# Exploring a nanobody's interface with a phage SprT-like protein

The target was an SprT-like protein from an uncultured Caudovirales phage, possibly a single domain of it, and the binder was a 114-residue nanobody.

Target sequence: MEVPTQASPPRDRQRQSSPFMKIPTQFQLAGSTWTVTQIQDYNLLGSCNRDTRQILLKKNVMQEVKEQTFYHELVHAIYYMLGRDEHDEKEVDVIATFLHHFLQTAKY

Starting nanobody: QVQLVETGGGLVQPGGSLRLSCTASGFTIINKILTWYRQAPGKQRELVAVIDRSGKDSNYTDSVRGRFTISRDNTKNMVYLQMNSLKPEDTAVYYCNVWNSSSWGQGTQVTVSS

Folding the sequences together gives this model.
Amino acid sequence: MEVPTQASPPRDRQRQSSPFMKIPTQFQLAGSTWTVTQIQDYNLLGSCNRDTRQILLKKNVMQEVKEQTFYHELVHAIYYMLGRDEHDEKEVDVIATFLHHFLQTAKY
Amino acid sequence: QVQLVETGGGLVQPGGSLRLSCTASGFTIINKILTWYRQAPGKQRELVAVIDRSGKDSNYTDSVRGRFTISRDNTKNMVYLQMNSLKPEDTAVYYCNVWNSSSWGQGTQVTVSS
């Protein structure tokens, strides 16, 4: 399998330069408190724990990646609060993407 | 059927280079965040590189920064990892993934030894 040499490689970024949206440290779903912790050397982009009601995010990534990861884990949290323990990752990704885009573009 | 297939691994001497490829089928990589992970024996799988939806921005774990480059080709539905200046510590099975998915392919073995 041959791979052509194409456009310039993407820039290496350790930090986001401008936030579109703030990522919370805490929020409520139906009266239950959820926490969001950013971890410097996390081995994943993010995770959602039903039992502890925690979302963990990798701290040192581009802001867009961190935001999309947060909304992905938020959709998991919402499904857990609806009593669903099995989640379709494709569906979660689509919902999270639409939610993120809505929040970025909504005018008030 | 959604599938990610990693290729391009092999045995290489320290200081050498390899280019890994990942072919996606059953879905498009357009507008997806794409990643490479690796897992060495007895260790947890770790993120190596991430590339945003547009392909303009990327990030790397510190141990590979400046040596590895992630890229994407949306027209071929492929993601790549160019690995230069390879070290024995880079020995692992490498996996591509679509954005924080729990589904993993078979991976491709990279072995760096003299």

Residues are numbered sequentially along each chain, not by an antibody numbering scheme. All structures and effects here were computed from models of the binding interface, and none was measured.

In the starting model, the nanobody's CDR2 and nearby framework ran along the target's P9–Q14 loop and reached its M62, E64 and V65. Other framework residues met the target's N43–L45 loop, while CDR3 lay against the helical stretch from target Q68 to E73 and the acidic target D93. Each candidate made one substitution in the current lead, the best design up to that point.

## Candidate 1: N59L

Editing the binder by N59L was predicted to weaken binding. In CDR2, N59 had hydrogen-bonded to the backbone of target R13 and N60. Leucine is similar in size but has no polar group, and the variant could not be placed reliably on the target. The amide probably helped fasten CDR2, and it stayed.

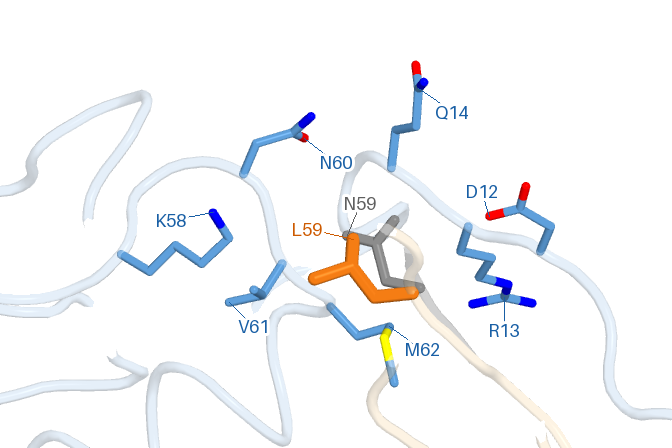
N59L laid onto the earlier pose near target R13, Q14 and N60, with the old side chain in gray, the new one in orange and target residues in blue. Throughout, dashed lines are the polar contacts of just the one model drawn; the text follows the consensus of the predictions, so the two can differ.

## Candidate 2: G55S

The computed outcome of G55S was essentially no change. This CDR2 glycine only grazed target P10, and serine did the same. A small side chain seemed to fit without adding anything, so the current lead kept glycine.

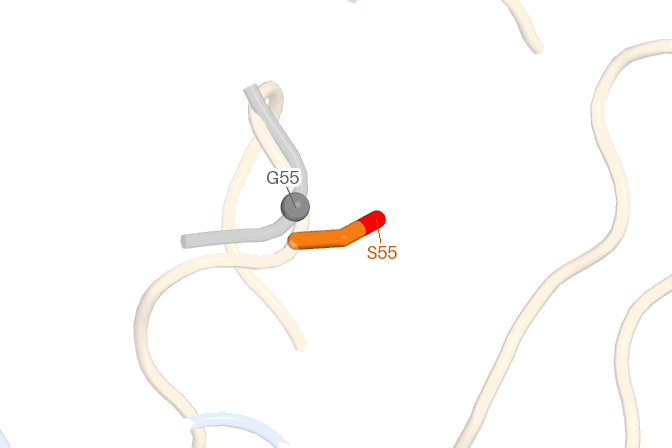
G55S, with no target residue close enough to be drawn.

## Candidate 3: N100K

Incorporating N100K reduced predicted affinity. In CDR3, N100 had hydrogen-bonded to the backbone of target G46 and to target E73. A lysine near a glutamate might look attractive, but the variant's binding position was uncertain. The spot likely suited a short amide, which can both donate and accept hydrogen bonds, better than a long, charged chain.

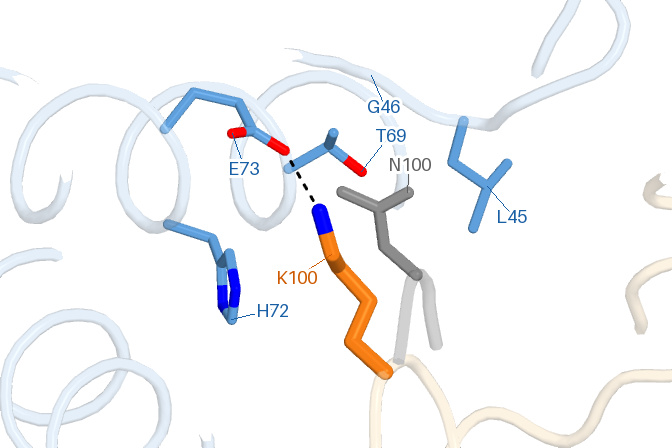
N100K beside target L45, G46, H72 and E73.

## Candidate 4: G55Y

In silico, G55Y lowered affinity for the target. Glycine's faint contact with target P10 gave way to a model with no dependable arrangement. Since serine had been tolerated, tyrosine's bulk may have disturbed the CDR2 turn, though the contacts did not reveal a cause.

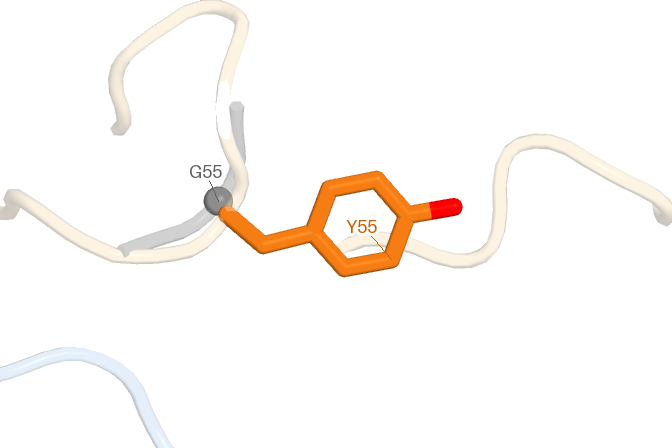
G55Y laid onto the earlier pose, with no target residue near enough to show.

## Candidate 5: N100P

Predicted affinity for the N100P variant went down, and its placement was unreliable. Proline could not reproduce asparagine's hydrogen bonds to target G46 and E73, and it also restricts the backbone. As with lysine, losing the amide was a plausible cause.

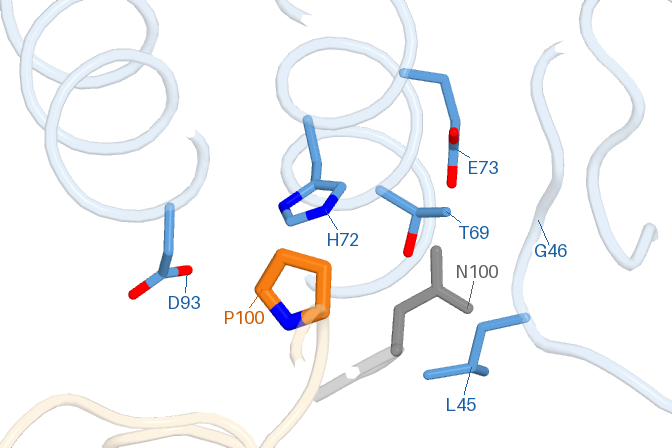
N100P laid onto the earlier pose among target L45, G46, H72 and E73.

## Candidate 6: V50T

The V50T variant was expected to lose affinity. V50, at the start of CDR2, had nestled against target M62 and V65. Threonine has nearly the same shape but trades a methyl for a hydroxyl, and the model no longer settled on a clear complex. This greasy patch probably offered little to repay burying a polar group.

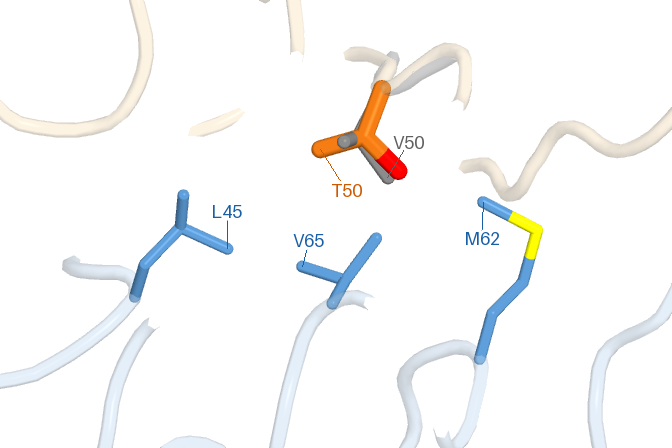
V50T next to target L45, M62 and V65.

## Candidate 7: D52M

With D52M, the binder was predicted to hold the target less strongly. D52 in CDR2 sat near target E64, so removing its negative charge might have relieved repulsion. Yet the methionine variant lacked a trustworthy pose. The contacts did not explain this, although aspartate may have helped shape its own loop.

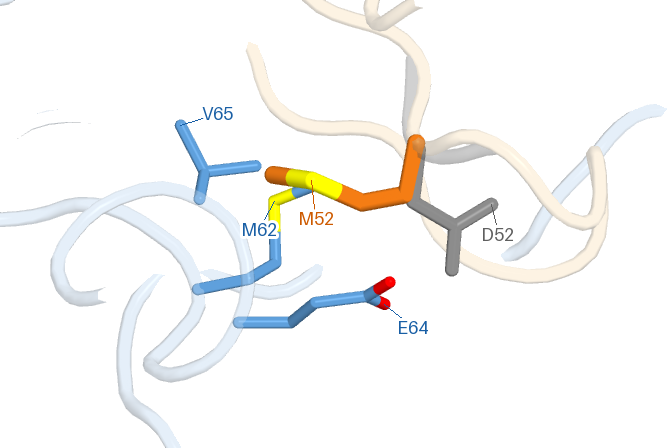
D52M laid onto the earlier pose near target M62, E64 and V65.

## Candidate 8: R53T

The modelled outcome of R53T was a loss of binding. This CDR2 arginine had formed a salt bridge with target E64 and a hydrogen bond to target Q68. Threonine lacks both the charge and the reach, which may be why the variant could not be positioned with confidence. The starting design remained the current lead.

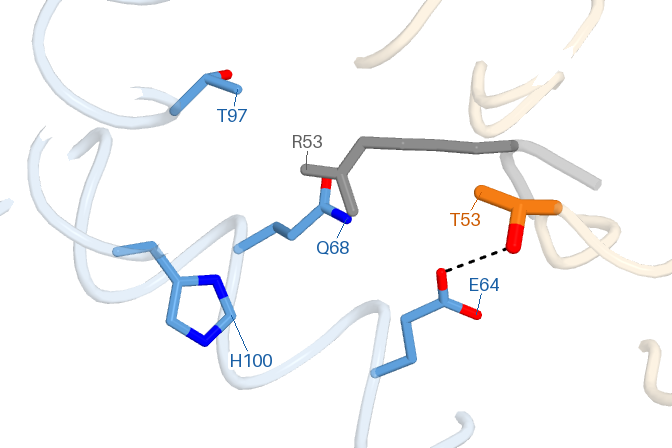
R53T with target E64, Q68, T97 and H100.

## Candidate 9: S102D

Incorporating S102D lowered computed affinity. In CDR3, S102 had only brushed target E89. Aspartate brought a negative charge toward that glutamate, and the resulting pose was doubtful. Repulsion was a reasonable explanation.

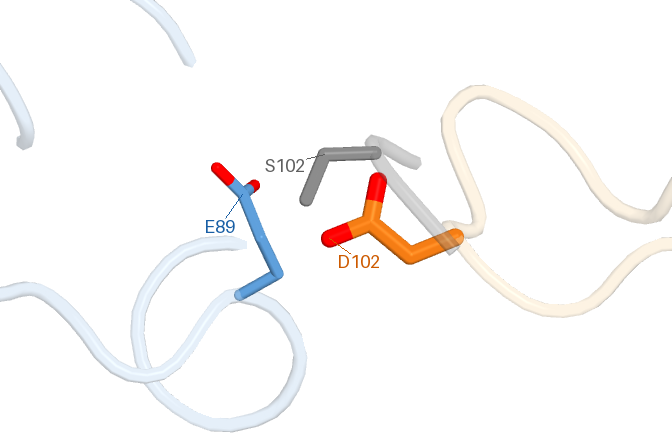
S102D near target E89.

## Candidate 10: G26N

In silico, G26N left affinity about where it was. Glycine and asparagine at this CDR1 position both merely skimmed target K90. The site appeared too peripheral for an amide to help, and the substitution was not kept.

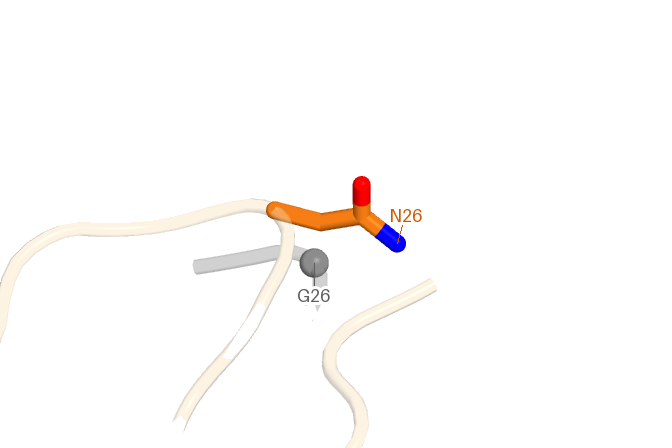
G26N, with no target residue within drawing range.

## Candidate 11: S102R

Predicted affinity for the S102R variant went up. Where serine had hardly reached target E89, arginine formed a salt bridge with target E73, lay against target H76 and E89, and hydrogen-bonded to target Y80. Its backbone also hydrogen-bonded to E89.

A long, positive side chain seemed well matched to this acidic region, which also made sense of the aspartate result. S102R became the current lead.

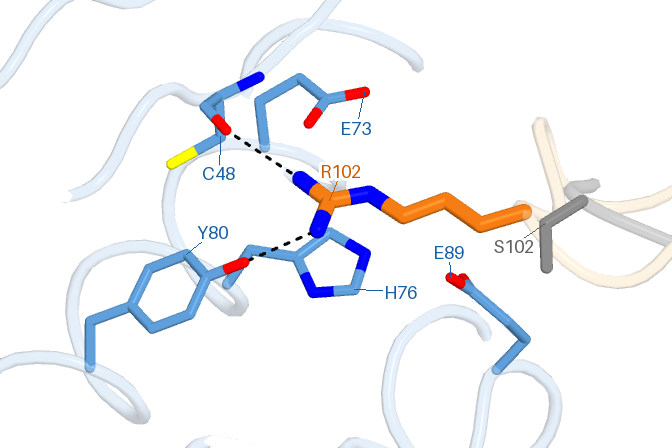
S102R among target E73, H76, Y80 and E89.

## Candidate 12: S58I

The S58I variant was predicted to lose affinity. In the current lead, S58 of CDR2 lightly touched target P10–R13 and M62, whereas isoleucine kept only a glancing contact with M62. Binder V2 gained contact with target K90, but binder V50 lost its packing against target M62, and binder R53 lost its hydrogen bond to target Q68. The larger, branched side chain may have nudged CDR2 out of place, so serine stayed.

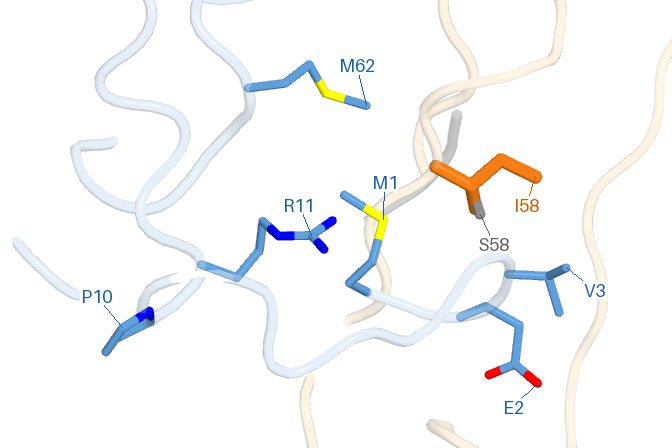
S58I near target P10, R11 and M62 and the target's first residues, M1–V3.

## Candidate 13: N100P

Editing the current lead by N100P, this time alongside R102, was predicted to weaken binding greatly. In this lead's model, N100 rested against target L45, while the proline variant again had no reliable placement. Asparagine's earlier hydrogen bonds were not evident here, so proline's restriction of the CDR3 backbone may also have mattered.

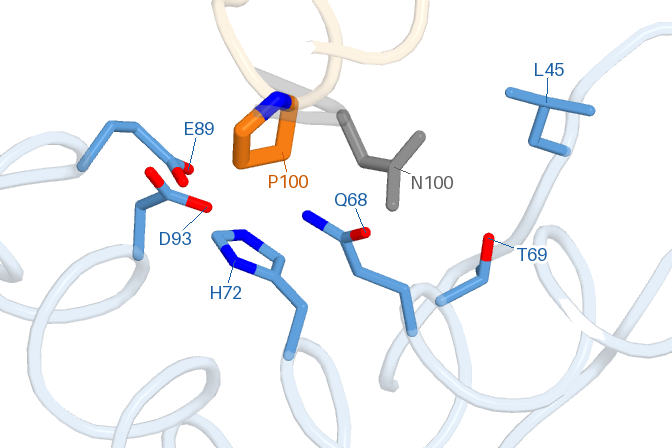
N100P with target L45, Q68, T69, H72, E89 and D93.

## Candidate 14: R102L

The computed outcome of R102L was weaker engagement. Arginine's links to target E73, H76, Y80 and E89 vanished, and leucine made no lasting contact of its own. A new hydrogen bond from binder Q44 to target N43 did not make up the difference. Hydrophobic bulk alone apparently could not replace arginine's reach and polar, charged tip, and R102 was retained.

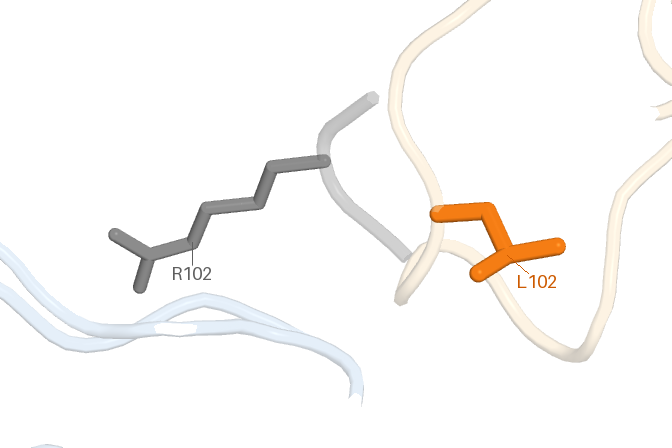
R102L with the old binder laid onto the new pose and no target residue close enough to be drawn.

## Candidate 15: T35S

Incorporating T35S boosted predicted affinity by a large margin. Threonine and serine at this position, at the end of CDR1, both made only marginal contact with target L45, so the contacts did not explain the gain. Removing a methyl group might have let neighbouring side chains settle better, but that was conjecture. The design carrying T35S and S102R became the current lead.

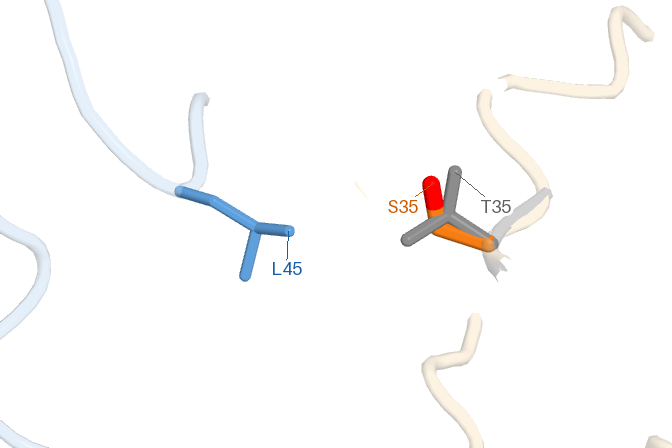
T35S beside target L45.

## Candidate 16: G26Q

In silico, G26Q made no appreciable difference to affinity. Glutamine reaches farther than the asparagine tried earlier, yet like glycine it stayed at the fringe of target K90. The current lead was unchanged.

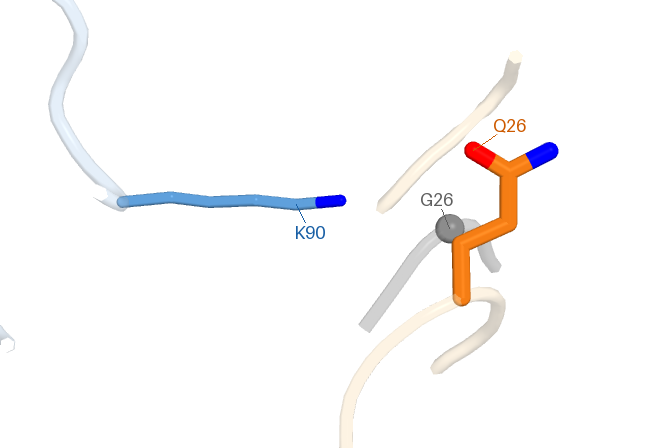
G26Q near target K90.

## Candidate 17: W99S

Predicted affinity for the W99S variant rose. In CDR3, W99 had lain against target E89, K90 and D93, with a hydrogen bond to D93 and a backbone hydrogen bond to target H72. Serine gave up the packing against E89 and K90 but preserved the rest, and binder K32 in CDR1 gained a salt bridge with target D93.

The large ring was apparently dispensable on this charged surface, and removing it may have given the lysine access to D93. The substitution was kept.

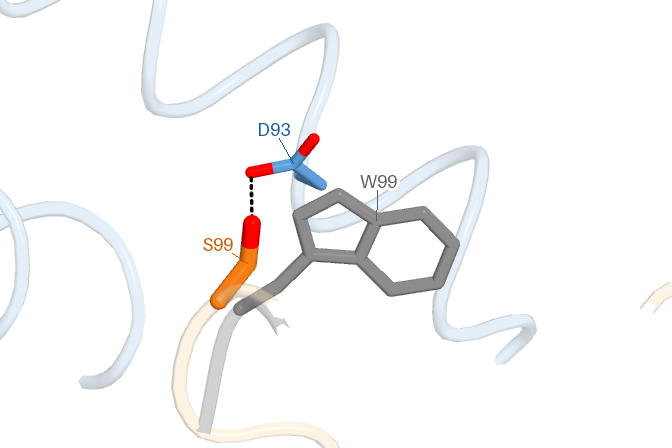
W99S near target D93, with the old binder laid onto the new pose.

## The final design

The best design overall carried T35S/W99S/S102R. It was predicted to bind far better than the starting nanobody, and its interface was modelled with confidence.

Final nanobody: QVQLVETGGGLVQPGGSLRLSCTASGFTIINKILSWYRQAPGKQRELVAVIDRSGKDSNYTDSVRGRFTISRDNTKNMVYLQMNSLKPEDTAVYYCNVSNSRSWGQGTQVTVSS

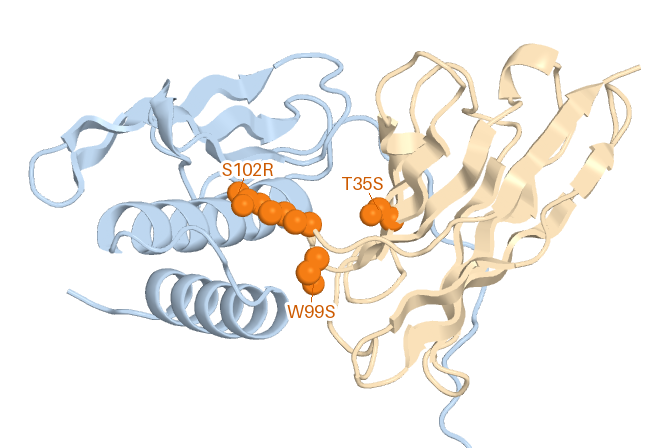
The final complex, with the target in pale blue, the binder in pale orange and the side chains that differ from the start as orange spheres.

## What this target wants from a binder

Around the target's E73, E89 and D93, the predictions favored polar and positive side chains in particular places. Binder position 102 did best with arginine, rather than serine, aspartate or leucine. In the final model it contacted target H76, Y80 and E89, though its salt bridge to E73 was no longer seen. Binder N100 hydrogen-bonded to target E73 and G46, and neither lysine nor proline could stand in for it. A small serine at binder position 99 suited target D93, alongside binder K32.

The target's L45, M62 and V65 formed a hydrophobic patch met by binder I33, L47 and V50, and the predictions favored keeping position 50 nonpolar. Close by, serine was strongly preferred to threonine at binder position 35, for reasons that remained unclear.

Along the target's P9–Q14 loop, the models relied on backbone pairing by binder K56 and S58, salt bridges from binder D57 and R65, and hydrogen bonds from binder N59. The predictions favored keeping S58 and N59 small and polar and avoiding a bulky ring at binder position 55. They also favored leaving binder D52 and R53 alone, although R53 made no clear contact in the final model. At binder position 26, on the rim, neither amide offered any predicted benefit.